Mutating a nanobody against archaeal ribosomal protein L18e

The target is the 50S ribosomal protein L18e from Archaea: MYGTSNVNLRILIASLKKKSNFWKKVSELLSVPARKRITVNLGKLNDYKDGDIVVIPGKLVAGGQLDKKLTISCWRFSEAVLTKIKNSGSKVVSLHDLAMKDSNGNTLRLVA

The starting nanobody, numbered sequentially along its chain, is: EVQLVESGGGLVQAGGSLRLSCVASGITASLDFMAWYRQPPGNERDWVATIVFDDTILADSVKGRFTVSRDNAKNTLYLQMNSLEPEDTATYYCWDVENGIWGQGTLVTVSS

Structure prediction before any mutation:
Amino acid sequence: MYGTSNVNLRILIASLKKKSNFWKKVSELLSVPARKRITVNLGKLNDYKDGDIVVIPGKLVAGGQLDKKLTISCWRFSEAVLTKIKNSGSKVVSLHDLAMKDSNGNTLRLVA
Amino acid sequence: EVQLVESGGGLVQAGGSLRLSCVASGITASLDFMAWYRQPPGNERDWVATIVFDDTILADSVKGRFTVSRDNAKNTLYLQMNSLEPEDTATYYCWDVENGIWGQGTLVTVSS
Repeated sequence: MYGTSNVNLRILIASLKKKSNFWKKVSELLSVPARKRITVNLGKLNDYKDGDIVVIPGKLVAGGQLDKKLTISCWRFSEAVLTKIKNSGSKVVSLHDLAMKDSNGNTLRLVA
Repeated sequence: EVQLVESGGGLVQAGGSLRLSCVASGITASLDFMAWYRQPPGNERDWVATIVFDDTILADSVKGRFTVSRDNAKNTLYLQMNSLEPEDTATYYCWDVENGIWGQGTLVTVSS
């Protein structure tokens, strides 16, 4: 499913650049070439606390298990990871929707 | 400026029920990104529930006993607490994730 998001990624990046320092940093991390963009295994998210809202400026993949109750936002989810997130009782929200509602990001956790 | 006012706390016997309210006010007040936390006496603030848009997540310790609901017309978030136990004794706070604002808290005491 690659390639169809290039225009949408550019639109997202442009919108985030106009927001707080948190979202500007997210936009910078997303602006790198795809091969350099971060990929995070799901199991890494266990480093956060129940109730955290976490932002991944890249791809989240299904490595490991999630034992925490989180709200998760990232650019790309693998299909396998979405199933694991649903089964863990955590929830997802798009970067666009999250940034529109919380333009500051002061309470959000950046996963980099 | 957003303000949050919790109410509904009090003294209740073990096994009882209480309904807490959190009224949000202010020009930018919304209930799209909210949370309930509680602080037991002499302890750190513990996460209870998160509300992100139409989704809710509850801590495992209260799942099946507590329910979150809201009335957007009244800008009020509710926490229905059933089957209360002495370990539920705490000051309960609502938290506006978007604005980073805590309410003043409402004390719940569960006697055995």

All structures and binding effects here are computed rather than measured, and may be mistaken.

True or false: mutating the nanobody's threonine 56 to glycine and valine 97 to alanine is predicted to improve on the starting design. False, the mutant falls far short. Thr56 in CDR2 only grazes the target's Lys91, while Val97 in CDR3 rests against target Ile53 and makes a backbone hydrogen bond to Thr107. The mutant cannot be placed confidently, and either shortened side chain could be responsible.

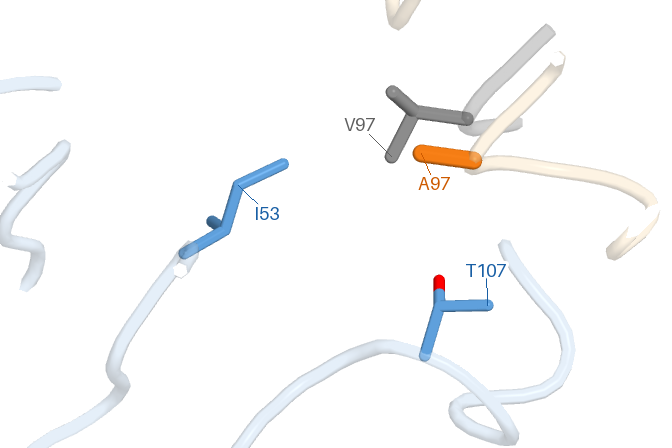
Valine 97 to alanine near Ile53 and Thr107, with the old side chain gray, the new one orange and target residues blue. The close-ups each come from a single predicted structure, whose polar contacts are dashed; only those that persist from model to model count as bonds in the text.

Is predicted binding enhanced by mutating valine 52 to serine and isoleucine 57 to serine, both in CDR2? No, it is greatly diminished. Val52 lies against the target's Thr71, and Ile57 against its Lys69, Ser90 and Lys91. No reliable complex emerges, perhaps because the small polar serines supply too little nonpolar surface.

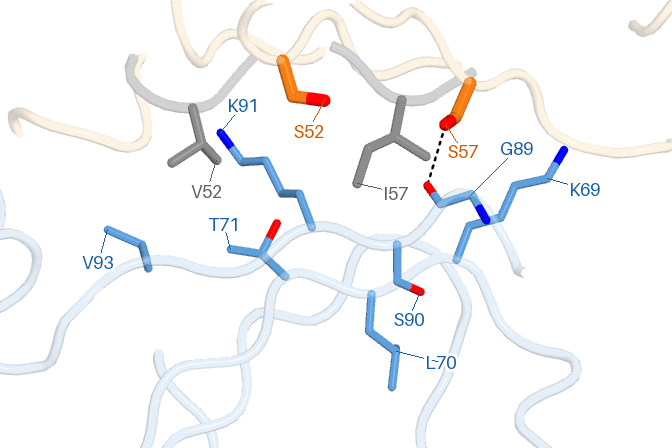
Valine 52 to serine and isoleucine 57 to serine, with target residues including Lys69, Thr71 and Lys91.

Which way does predicted binding move with isoleucine 57 to threonine? Sharply downward, with no dependable pose. Threonine keeps isoleucine's branching but is shorter and carries a hydroxyl, probably a poor match for the hydrocarbon stems of the target's Lys69 and Lys91.

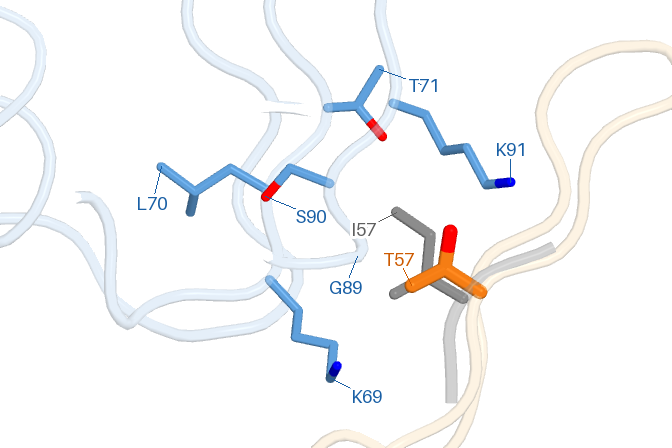
Isoleucine 57 to threonine beside the target's Lys69, Ser90 and Lys91.

How do isoleucine 57 to asparagine and glutamate 98 to asparagine together change modelled binding? They erode it severely. A polar amide replaces both the nonpolar side chain at 57 and CDR3's Glu98, which lies against the target's Lys101 and Asp102. The binding geometry becomes uncertain, and the two effects cannot be separated.

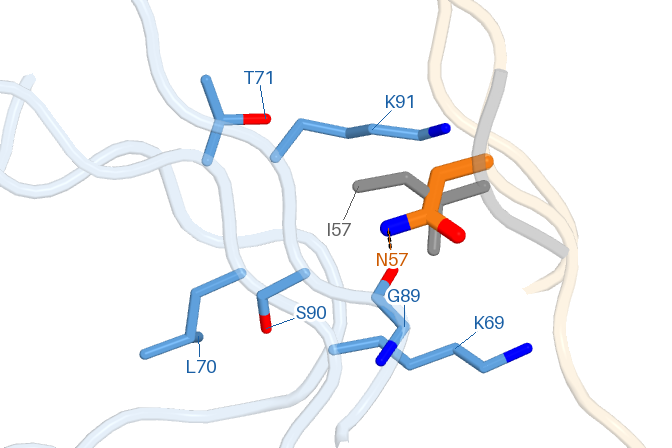
Isoleucine 57 to asparagine beside the target's Lys69, Ser90 and Lys91.

A basic question: what does isoleucine 57 to valine do to predicted affinity? It reduces it, though less severely than threonine does. Valine stays nonpolar but has one carbon fewer to offer the target's Lys69, Ser90 and Lys91. Even this modest trim leaves the pose in doubt.

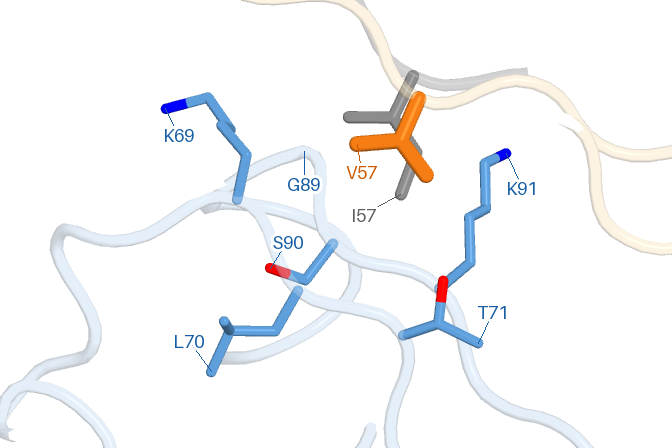
Isoleucine 57 to valine, with the target's Lys69, Ser90 and Lys91.

True or false: threonine 56 to glycine alone is expected to outperform the running best, still the starting design. False, it does far worse and finds no settled position. Thr56's faint contact with the target's Lys91 hardly explains this. Glycine's flexibility may loosen CDR2.

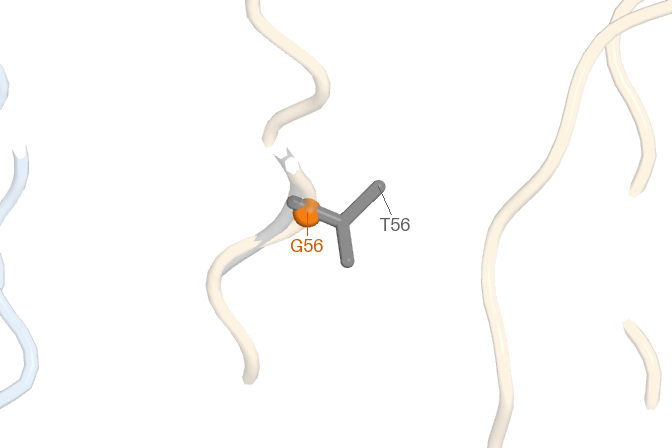
Threonine 56 to glycine, with no target residue near enough to draw.

Do isoleucine 57 to threonine and glutamate 98 to leucine enhance predicted binding? No, they greatly diminish it, leaving no trustworthy complex. Leucine removes the negative charge beside the target's Lys101 and Asp102. Since Thr57 is already very damaging alone, this says little about Leu98.

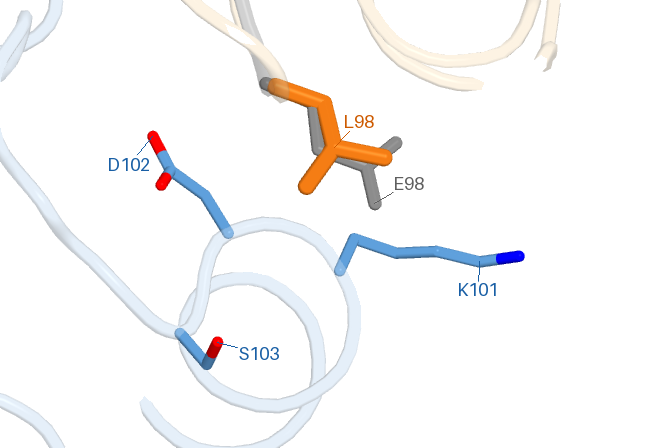
Glutamate 98 to leucine, laid onto the earlier design's pose near the target's Lys101, Asp102 and Ser103.

In which direction does isoleucine 57 to tyrosine shift modelled binding? Steeply downward. The mutant cannot be positioned with confidence. The large ring may not fit where isoleucine meets the target's Lys69, Ser90 and Lys91, so adding bulk seems no better than adding polarity.

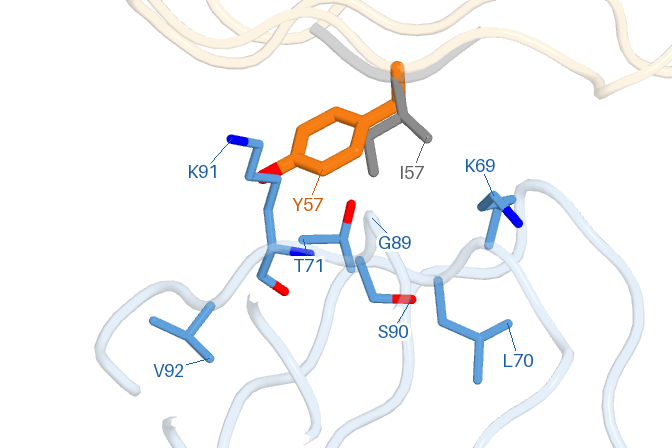
Isoleucine 57 to tyrosine, laid onto the earlier design's pose near the target's Lys69, Ser90 and Lys91.

How do phenylalanine 33 to leucine and isoleucine 57 to valine change predicted binding? They boost it, and this mutant becomes the running best. In CDR1, Phe33 touches the target's Leu98, Lys101 and Asp102, and Leu33 keeps the first two. Val57 keeps target Lys69 and Lys91 but loses Ser90. Val57 alone is harmful, so Leu33 makes the difference in this pairing. The contacts do not show why, though the smaller side chain may seat more easily against the target's helical Leu98 and Lys101.

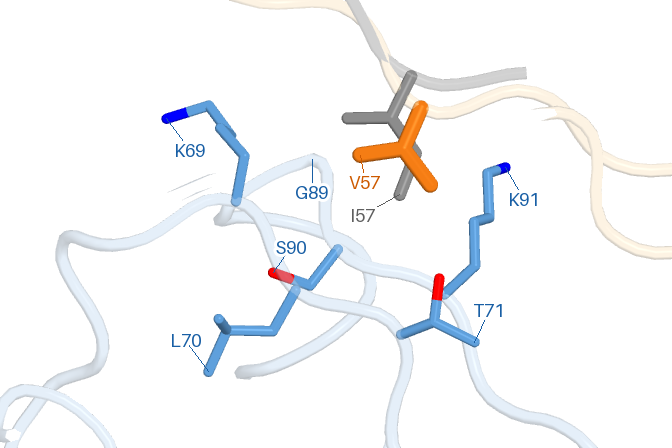
Isoleucine 57 to valine amid the target's Lys69, Ser90 and Lys91.

With Leu33 and Val57 carried forward, what does phenylalanine 53 to arginine do to expected affinity? It reduces it greatly. Phe53 in CDR2 covers the target's Val93, Asp97 and Lys101. Arginine gives up that packing and brings a positive charge close to Lys101, which likely repels it. The nanobody's Glu98 also ends up near the like-charged Asp102 of the target.

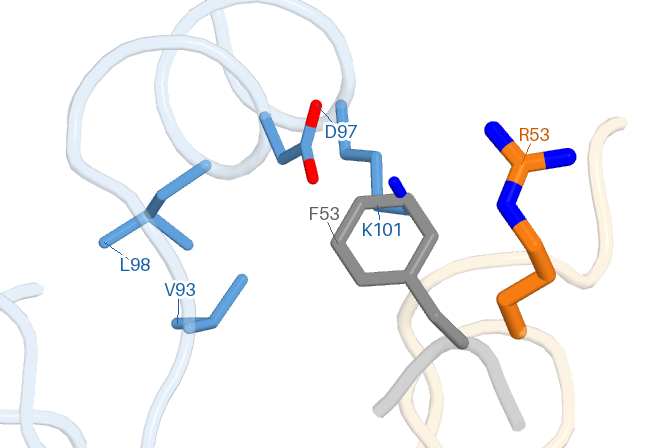
Phenylalanine 53 to arginine near the target's Val93, Asp97, Leu98 and Lys101.

True or false: threonine 50 to tyrosine with glutamate 98 to tyrosine is predicted to beat the running best. False, it falls far behind. Thr50 in CDR2 just brushes the target's Gly51 and Thr71, and Glu98 adjoins its Lys101 and Asp102. No convincing pose is found, and either ring might crowd the interface.

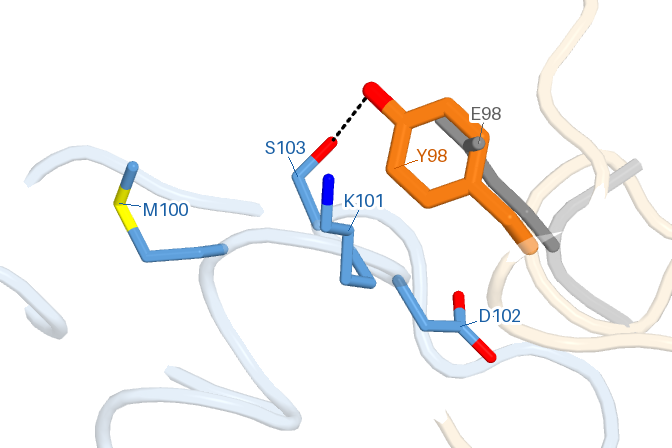
Glutamate 98 to tyrosine near the target's Lys101, Asp102 and Ser103.

Is modelled binding enhanced by leucine 33 to aspartate? No, it is much diminished, and the placement becomes unreliable. Aspartate could in principle pair with the target's Lys101, but it replaces nonpolar contact with that residue and Leu98 and puts a negative charge near Asp102. This spot appears to prefer a hydrophobic side chain.

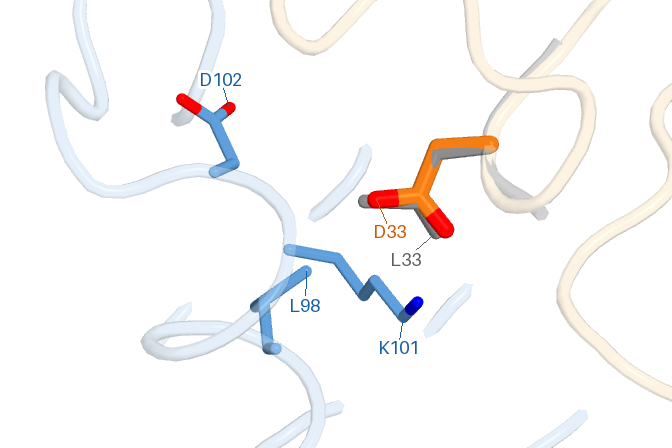
Leucine 33 to aspartate, laid onto the earlier design's pose near the target's Leu98, Lys101 and Asp102.

Which way does phenylalanine 53 to serine move predicted binding? Upward, giving a new running best. Serine trades the ring's packing on the target's Val93, Asp97 and Lys101 for a hydrogen bond to Lys101. The nanobody's Glu98 gains hydrogen bonds to the side chain and backbone of target Ser103, although it sits close to negatively charged Asp102. Meanwhile the nanobody's Asp32 loses its salt bridge to Lys101, and its Val52 leaves Thr71. The smaller residue may let the loops settle into an arrangement worth these costs.

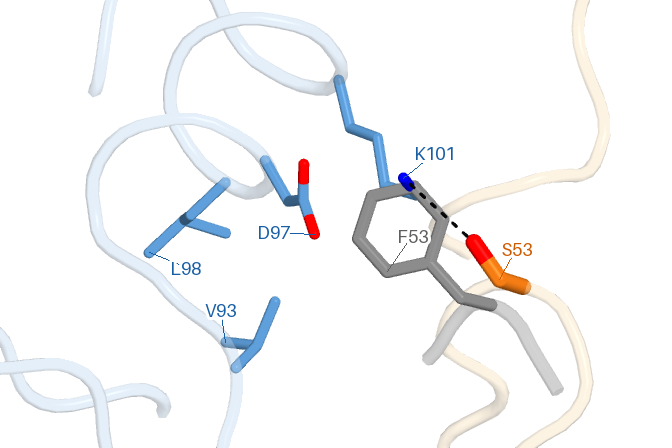
Phenylalanine 53 to serine near the target's Val93, Asp97, Leu98 and Lys101.

With Ser53 now kept, how do serine 53 to leucine and glycine 100 to lysine change expected binding? They erode it. Leu53 presses against the target's Asp97 and Lys101 but cannot make serine's hydrogen bond. In CDR3, Lys100 leans on target Thr107, which glycine scarcely reaches. The nanobody's Asp32 regains its salt bridge, and its Thr50 engages Gly51 and Ile53. However, its Trp95 loses Thr107, Val97 loses Ile53, and Glu98 loses its bond to the backbone of Ser103. The losses seem to outweigh the gains, though neither mutation is isolated.

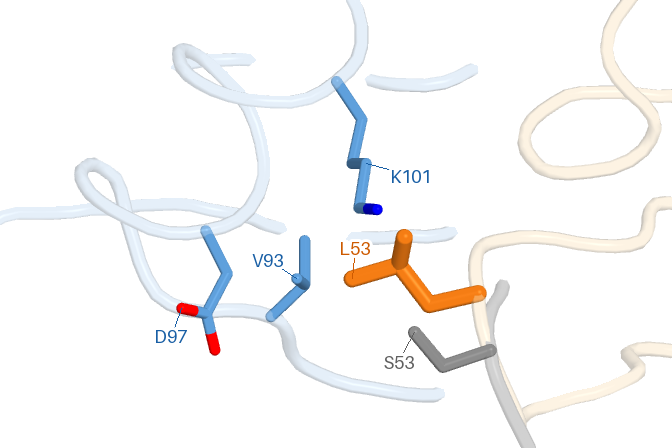
Serine 53 to leucine near the target's Val93, Asp97 and Lys101.

What do valine 97 to isoleucine and glutamate 98 to leucine do to predicted affinity? They reduce it sharply, and the pose becomes indeterminate. Isoleucine adds bulk where Val97 meets the target's Ile53, and leucine removes the carboxylate that bonds to its Ser103. Either could unsettle CDR3.

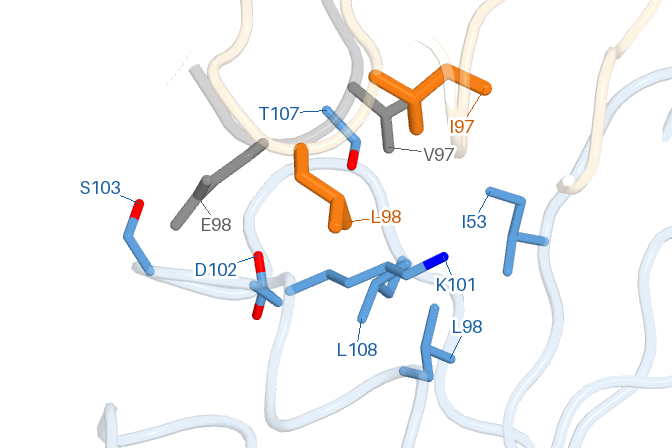
Valine 97 to isoleucine and glutamate 98 to leucine, with target residues including Ile53, Asp102, Ser103 and Thr107.

True or false: glutamate 98 to leucine alone is predicted to outperform the running best. False, it does far worse, with no credible pose. Glu98 lies against the target's Asp102 and hydrogen-bonds to Ser103 and, through its own backbone, to Asn104. Leucine removes the like-charge pairing with Asp102, but the side-chain bonding to Ser103 apparently matters more.

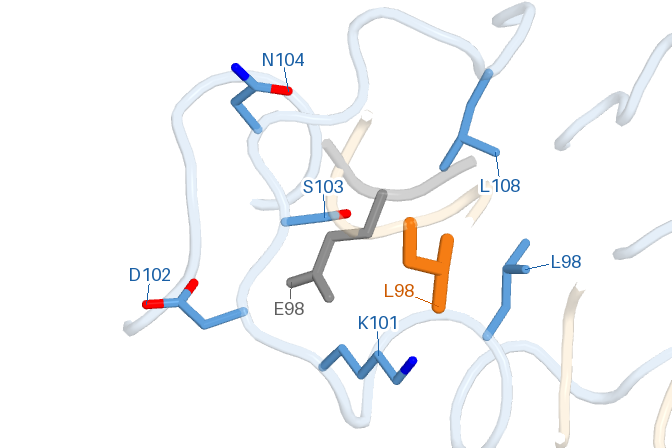
Glutamate 98 to leucine near the target's Asp102, Ser103 and Asn104.

The best design overall combines phenylalanine 33 to leucine, phenylalanine 53 to serine and isoleucine 57 to valine. It is predicted to bind far better than the start, with moderate confidence in its interface: EVQLVESGGGLVQAGGSLRLSCVASGITASLDLMAWYRQPPGNERDWVATIVSDDTVLADSVKGRFTVSRDNAKNTLYLQMNSLEPEDTATYYCWDVENGIWGQGTLVTVSS

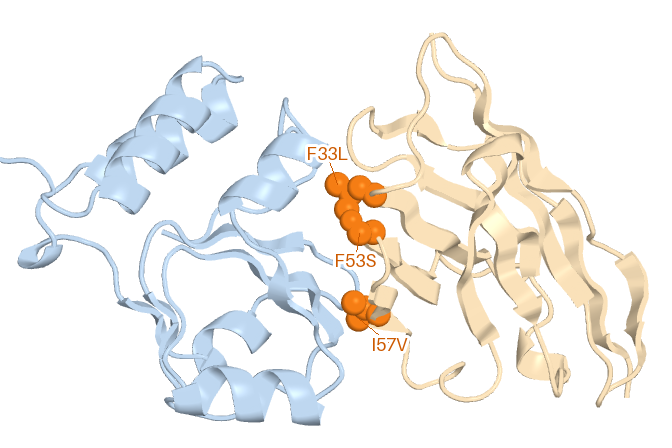
The final complex, with the target pale blue, the nanobody pale orange and the side chains that differ from the start as orange spheres.

Around the target's Leu98 and Lys101, the predictions favor a medium-sized hydrophobic residue at nanobody position 33 and a small, neutral hydrogen-bonding one at 53. Against target Lys69 and Lys91, they favor a compact, branched nonpolar residue at 57, with valine succeeding only alongside Leu33. They also favor keeping the nanobody's Glu98, for its bonds to target Ser103, and its Thr56.

The remaining nanobody contacts are less well tested. Val97 meets target Ile53 and Thr107, Trp95 meets Thr107, Val52 meets Val93 and Lys101, and Asp32 also touches Lys101. From the framework, Trp47 rests on the target's Asp50, Gly51 and Lys69, and Asp60 forms a salt bridge with Lys69. The predictions disfavor negative charge at nanobody position 33, positive charge at 53, glycine at 56, polar or bulky residues at 57, and leucine at 98.